Designing a minibinder against SecB

The target is the preprotein translocase subunit SecB.

Target sequence: MQVIGFNFTKISAKRELKIENYSQNTNIEFLDLEKEKIELLKDLDAIKIIFKYSVEYKSNKEKEKPCAELIFEGHIVLALSKKESSDILKSWKKKQIPPNIQISLFNLILKKCSPKAVYIADELNIPSPVPLPKITPKQKEE

Starting minibinder: QEEEEEEEYKEAFRLKNKDGSTVTLYMTLKRKGNSLTISISFEPNGSPIQVYTVNISPDADPKETGRSFLEAFFDLLQ

Predicted complex (target, then binder):
Amino acid sequence: MQVIGFNFTKISAKRELKIENYSQNTNIEFLDLEKEKIELLKDLDAIKIIFKYSVEYKSNKEKEKPCAELIFEGHIVLALSKKESSDILKSWKKKQIPPNIQISLFNLILKKCSPKAVYIADELNIPSPVPLPKITPKQKEE
Amino acid sequence: QEEEEEEEYKEAFRLKNKDGSTVTLYMTLKRKGNSLTISISFEPNGSPIQVYTVNISPDADPKETGRSFLEAFFDLLQ
């Protein structure tokens, strides 16, 4: 399996005027998966996967509506062997992704989305969706 | 309070930072059907510092998925 494309199609963030006593949850969803034809990949199949990464901040008062949210949507293009492609397409008939591929996709989405989520949260003065890296004297002295 | 068919699993991980110091992260997994919630905290039964919600297939091992998320989260902290 090789990742040959990653593109965002939506980056969205909003907040209420006041954010207090909230809980947050990061959700990763796969919205769609389809085979694409790429002529340069004669021995491989191209599989396009549409994802959604979201962070919701919900207050104790209004749990139905988030008081802040971050939403990233995009797509990933994988180059897969014919066997891997058949397996993923079969699994997707039940809206599932084979576990080994799914874990790799989760890691890629976290890697691509987490730094952007931190940046956008800072721009909107909402709490960081990921704890910021710990700065220690030993790492700074390196 | 156990009205829902929710499976719960807890595990602690002693991890080494780049500076050689150690930290313990506590993972709580809650599975309801194909939905897996992964909560990570600094204290046993403490408030989570990160929560992930994902769908996994029936054939997936939720412990393997949860450990992968915890490892990815720890890498982000470094």
């Amino acid at each position: 399996m090789q990742v040959i494309g990653f593109n965002f199609t939506k980056i969205s963030a909003k907040r209420e005027l006041k954010i207090e006593n909230y809980s947050q949850n990061t959700n990763i969803e796969f919205l769609d998966l389809e085979k694409e034809k790429i002529e340069l990949l004669k021995d491989l199949d191209a599989i396009k996967i549409i994802f959604k990464y979201s962070v919701e901040y919900k207050s104790n008062k209004e749990k139905e509506k988030p008081c802040a949210e971050l939403i990233f949507e995009g797509h990933i293009v994988l180059a897969l062997s014919k066997k891997e492609s058949s397996d993923i397409l079969k699994s997707w008939k039940k809206k599932q992704i084979p576990p080994n591929i799914q874990i790799s996709l989760f890691n890629l989405i976290l890697k691509k989305c987490s730094p952007k989520a931190v940046y956008i949260a800072d721009e909107l003065n909402i709490p960081s969706p990921v704890p910021l890296p710990k700065i220690t004297p030993k790492q700074k002295e390196e | 309070q156990e009205e829902e068919e929710e499976e719960e699993y807890k595990e602690a991980f002693r991890l080494k930072n780049k500076d050689g110091s150690t930290v313990t992260l506590y993972m709580t997994l809650k599975r309801k059907g194909n939905s897996l919630t992964i909560s990570i905290s600094f204290e046993p039964n403490g408030s989570p510092i990160q929560v992930y919600t994902v769908n996994i297939s029936p054939d997936a091992d939720p412990k393997e998925t949860g450990r992968s998320f915890l490892e990815a989260f720890f890498d982000l902290l470094q």

All structures and outcomes here are computed rather than measured, with each effect judged by comparing predicted interfaces.

Round 1 makes the swaps Q50L and Y52E in the starting binder, and the result is a large predicted loss. Originally, binder Gln50 hydrogen-bonds to target Thr26, while Tyr52, on the same fourth strand, rests against target Thr26 and Leu110. The variant cannot be placed reliably on SecB. A charge in place of a ring beside leucine is a plausible cause, though the leucine at binder position 50 also lacks a hydrogen-bonding side chain. The starting design remains the current lead.

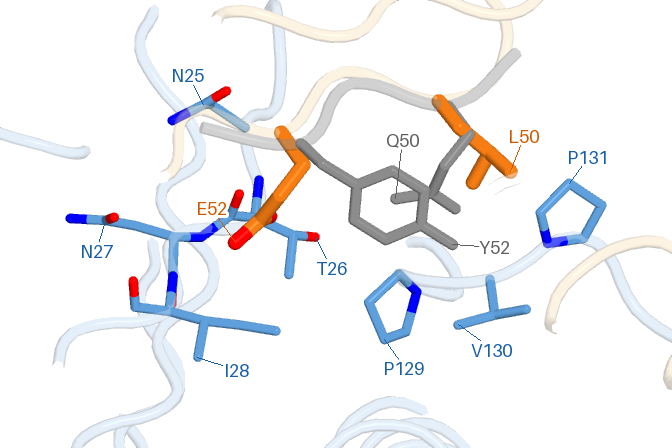
Q50L and Y52E laid onto the earlier pose near target Thr26, Ile28 and Pro131, with old side chains gray, new ones orange and target residues blue. These views use one predicted model apiece and draw its polar contacts as dashes; some don't hold up in repeat predictions, and the text doesn't count them.

Round 2 pairs K18L with Y52R and also gives a large predicted loss. Binder Lys18 lies in a loop with no lasting target contact, so suspicion falls on removing the Tyr52 ring from target Thr26 and Leu110. No dependable binding mode emerges. The site may dislike either charge, although neither is tested alone.

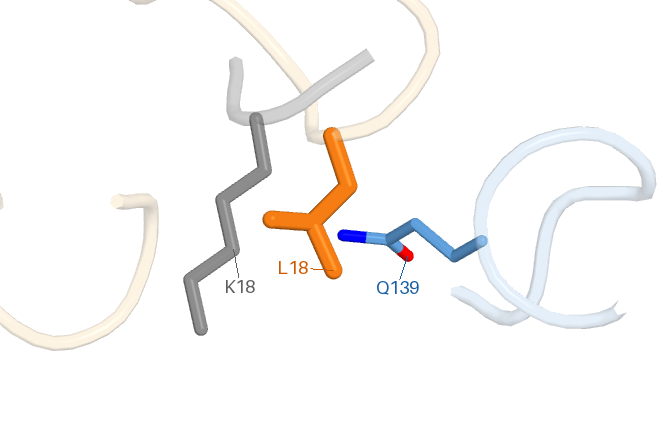
K18L laid onto the earlier pose, with target Gln139.

In round 3, Q50F and F73M bring a steep predicted loss. Phenylalanine cannot supply the side-chain hydrogen bond from binder Gln50 to target Thr26, and flexible methionine replaces the binder helix's Phe73 ring against target Pro131. Aromatic faces often pair well with proline, so either swap could explain why the binder's placement becomes uncertain.

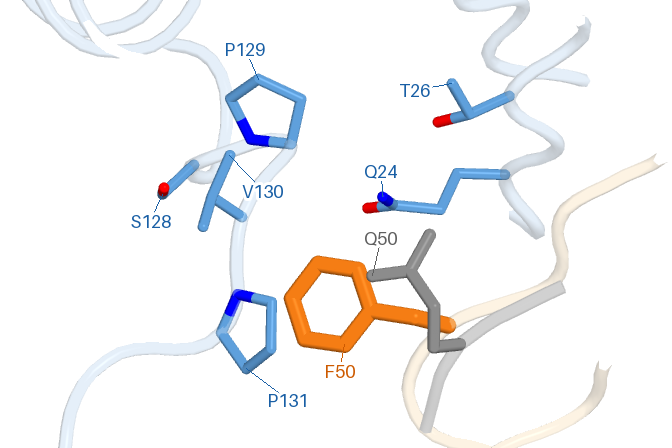
Q50F with target Gln24, Thr26 and Pro131.

Round 4 tries K18L with I49M, for another large predicted loss. Binder Lys18 has no regular partner, and Ile49, on the fourth strand, only grazes target Gln24 and Pro131. Such slight contacts do not explain why the complex can no longer be modelled with confidence.

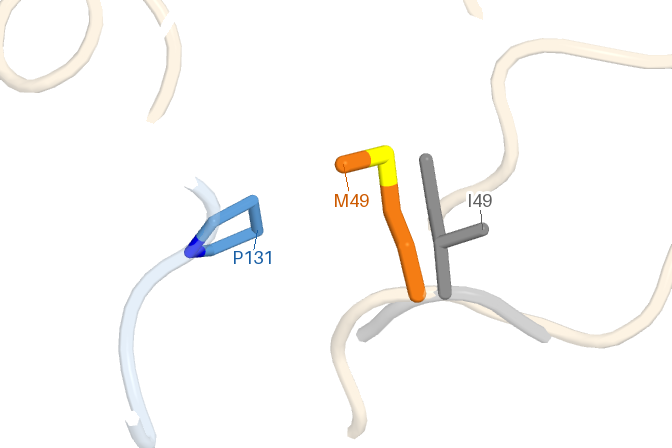
I49M with target Pro131.

Round 5 introduces V54Y and N55T, and the predicted loss is again large. On the binder's strand, Val54 sits against target Phe106, and Asn55 makes a hydrogen bond involving the backbone with target Gln102. The variant has no convincing fit. Tyrosine may be too bulky for the space valine fills, but its effect cannot be separated from the threonine's.

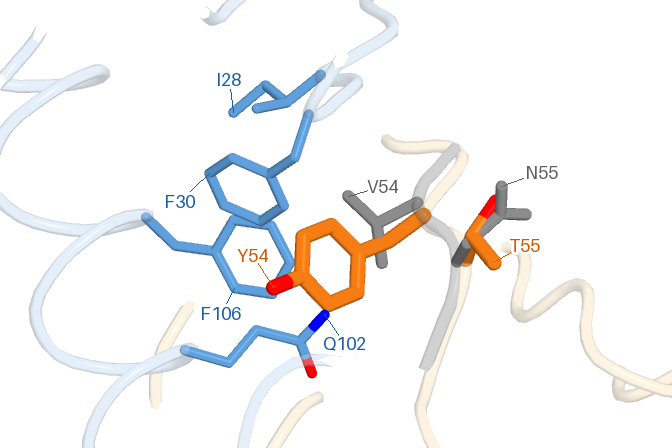
V54Y and N55T laid onto the earlier pose near target Ile28, Gln102 and Phe106.

The round 6 swaps, V51T and T53Y, produce a heavy predicted loss. Binder Val51 and Thr53 pair backbone to backbone with the target strand at Thr26 and Ile28, and both also meet target Asn25, by packing and by a hydrogen bond respectively. Afterwards the docking is unresolved. Added polarity at 51 or bulk at 53 may disturb the strand pairing.

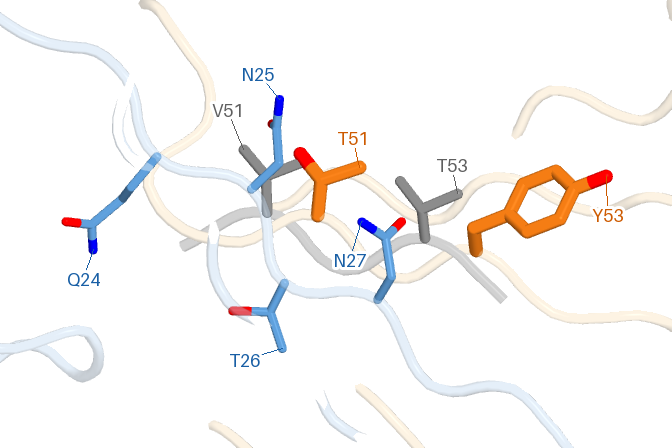
V51T and T53Y with target Gln24 through Asn27.

Round 7 combines Y52N with I56H, at a large predicted loss. Asparagine is probably too short and polar to cover target Thr26 and Leu110 as binder Tyr52 does, whereas the binder's loop residue Ile56 only brushes target Gln102. Like the earlier Tyr52 variants, this one has no reliable placement, which suggests that the ring matters, though each carries a second swap.

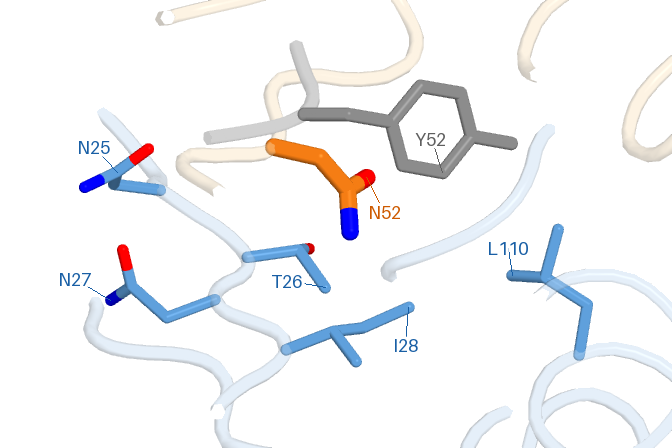
Y52N with target Thr26, Ile28 and Leu110.

In round 8, T65M and L76S give a plain predicted loss. Both are in the binder's helix. Met65 settles against target Ile103 and Phe106, which threonine hardly reaches, but Ser76 gives up leucine's contacts with target Ser114 and Val130. The lost nonpolar packing may outweigh whatever the methionine adds.

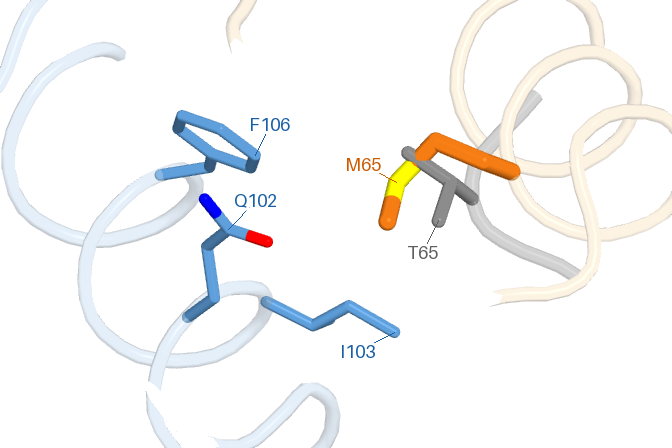
T65M with target Gln102, Ile103 and Phe106.

Round 9 tests P58S with L77P, and a large predicted loss follows. Binder Pro58 leans on target Gln96 from a loop, while binder Leu77 lightly touches target Pro131. The variant's position on SecB is uncertain. Proline lacks the backbone hydrogen-bond donor a helix uses, so distortion at 77 is a reasonable, unproven explanation.

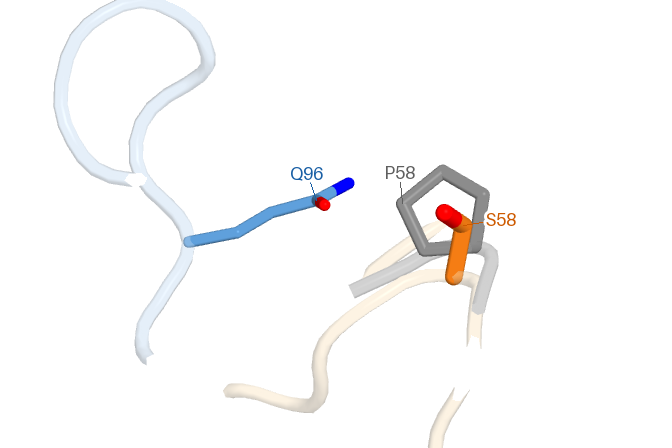
P58S with target Gln96.

Round 10 makes the single swap V51G, which is enough for a large predicted loss. Glycine removes the side chain lying against target Asn25, and no trustworthy complex remains. It could in principle keep the backbone bond to target Thr26, so valine probably contributes through packing and its preference for a strand conformation.

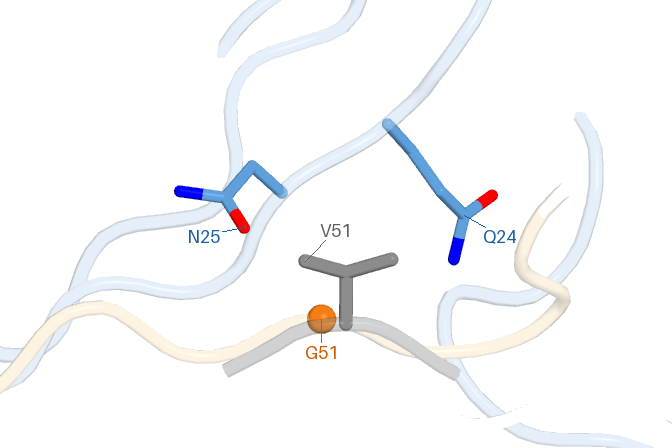
V51G with target Gln24 and Asn25.

With D19E, round 11 yields a predicted loss. Neither aspartate nor glutamate in this binder loop holds a consistent contact with SecB, so the contacts offer no explanation. The current lead is still the starting design.

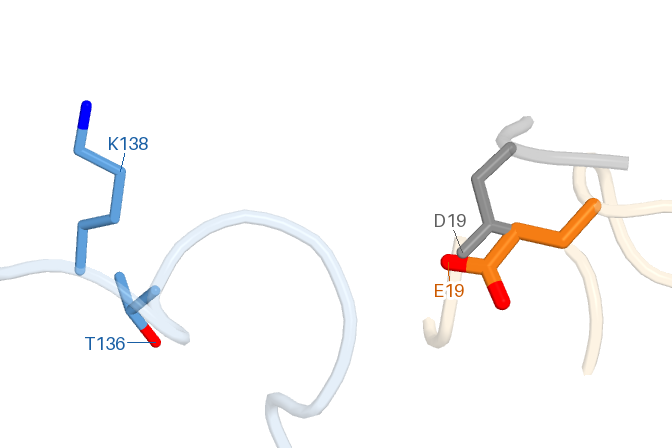
D19E with target Thr136 and Lys138.

Round 12 joins T53H to F73L, and the outcome is a large predicted loss. Binder Thr53 hydrogen-bonds to target Asn25 within the strand pairing, and binder Phe73 covers target Pro131; the variant finds no clear binding position. Both replacements tried at 53 are rings without threonine's strand-favoring branch, and both at 73 are nonaromatic. Either pattern could matter.

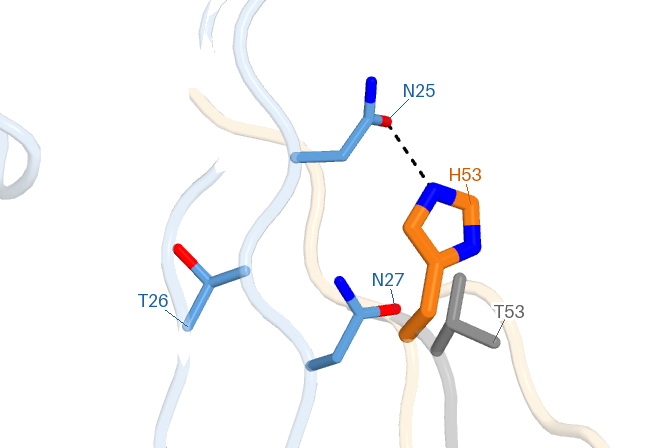
T53H with target Asn25, Thr26 and Asn27.

Round 13 tries K63L with L70V, for a predicted gain. Neither position in the binder's helix contacts the target consistently, before or after. An effect on the binder's own fold is possible, but the contacts do not show the cause or which swap is responsible. Both are carried forward in the current lead.

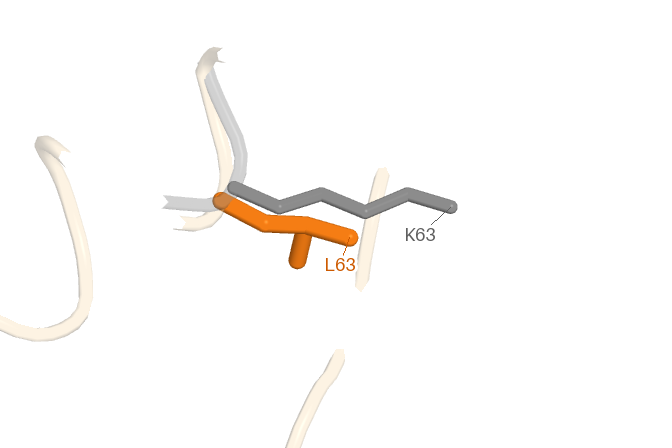
K63L, with no target residue near enough to draw.

Adding P58D in round 14 brings a further predicted gain. In the current lead, binder Pro58 only skims target Gln96. Aspartate hydrogen-bonds to that residue through both backbone and side-chain interactions. Unlike proline, it has a free backbone amide and a polar side chain, which likely suit this target loop. The swap is kept.

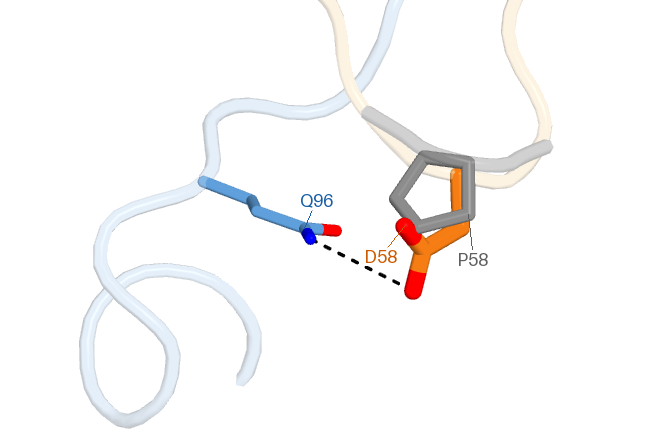
P58D with target Gln96.

Round 15 introduces S57A and F74H, and the result is a predicted gain. In the binder's loop, Ser57 rests on target Gln96, whereas Ala57 lies against both Gln96 and Pro99. Binder helix position 74 has no stable target contact with either residue. A methyl group meeting the nonpolar proline ring may account for the gain, but the swaps are not tested separately. Both join the current lead.

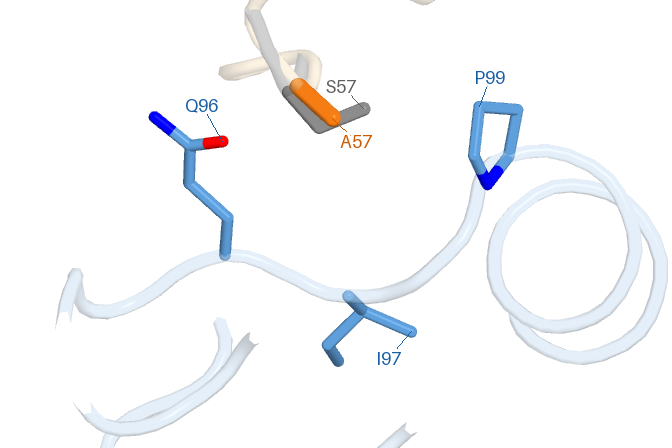
S57A with target Gln96, Ile97 and Pro99.

In round 16, E43R and V54N lead to a large predicted loss. Binder loop position 43 has no persistent target contact either way. Binder Asn54 still meets target Phe106, but puts a polar amide on a hydrophobic surface, which is the likelier problem. Elsewhere, binder Phe69 loses target Ile28, while binder Tyr52 regains a contact with target Leu110 that the current lead lacks. Neither swap is kept.

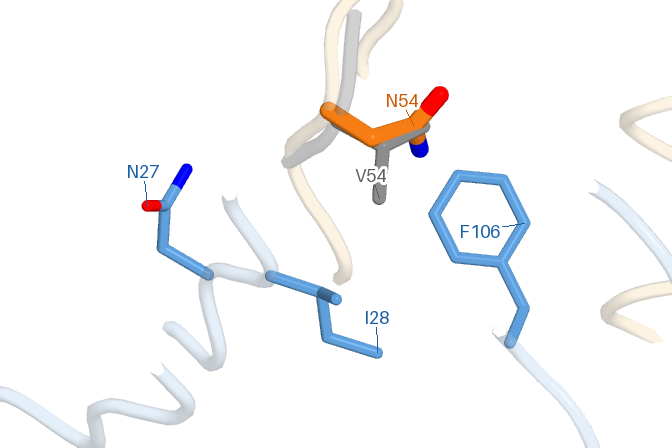
V54N with target Asn27, Ile28 and Phe106.

The best design overall is the lead from round 15. It carries S57A, P58D, K63L, L70V and F74H, and shows a large predicted gain over the start, with a confidently modelled interface.

Final minibinder: QEEEEEEEYKEAFRLKNKDGSTVTLYMTLKRKGNSLTISISFEPNGSPIQVYTVNIADDADPLETGRSFVEAFHDLLQ

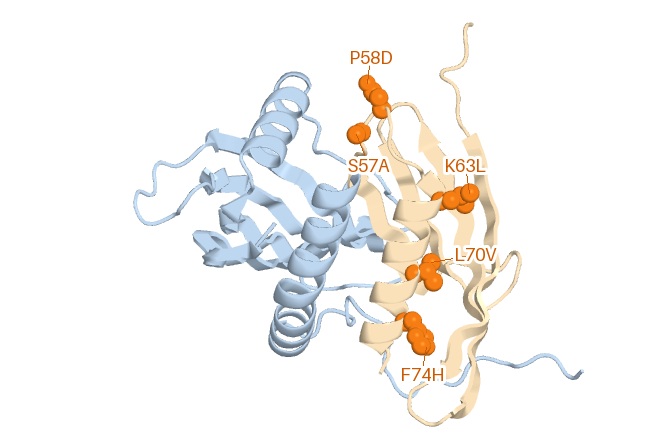
The final complex, with SecB pale blue, the binder pale orange and side chains that differ from the start as orange spheres.

The predictions favor a binder whose fourth strand pairs with the target strand around Thr26 and Ile28. Compact, branched side chains suit binder positions 51, 53 and 54: valine against target Asn25, threonine hydrogen-bonding to it, and valine against target Phe106. Beside them, the binder's polar Gln50 and aromatic Tyr52 both engage target Thr26. Of these, only Val51 is tested alone.

From the binder's helix, the predictions favor large nonpolar side chains, with Phe69 on target Ile28, Phe106 and Leu110, Phe73 and Leu77 on target Pro131, and Leu76 on target Ser114 and Val130. In the connecting loop, the best design places a small Ala57 against target Pro99 and an acidic Asp58 that hydrogen-bonds to target Gln96 and, in the final model, forms a salt bridge with target Lys94.

The clearest thing to avoid at the interface is glycine at binder position 51. The paired swaps also argue, less firmly, against charged or small polar residues at 52, rings at 53, bulky or polar residues at 54, losing the ring at 73, serine at 76 and proline in the helix. Positions without lasting target contacts need checking too, since even the conservative D19E gives a predicted loss.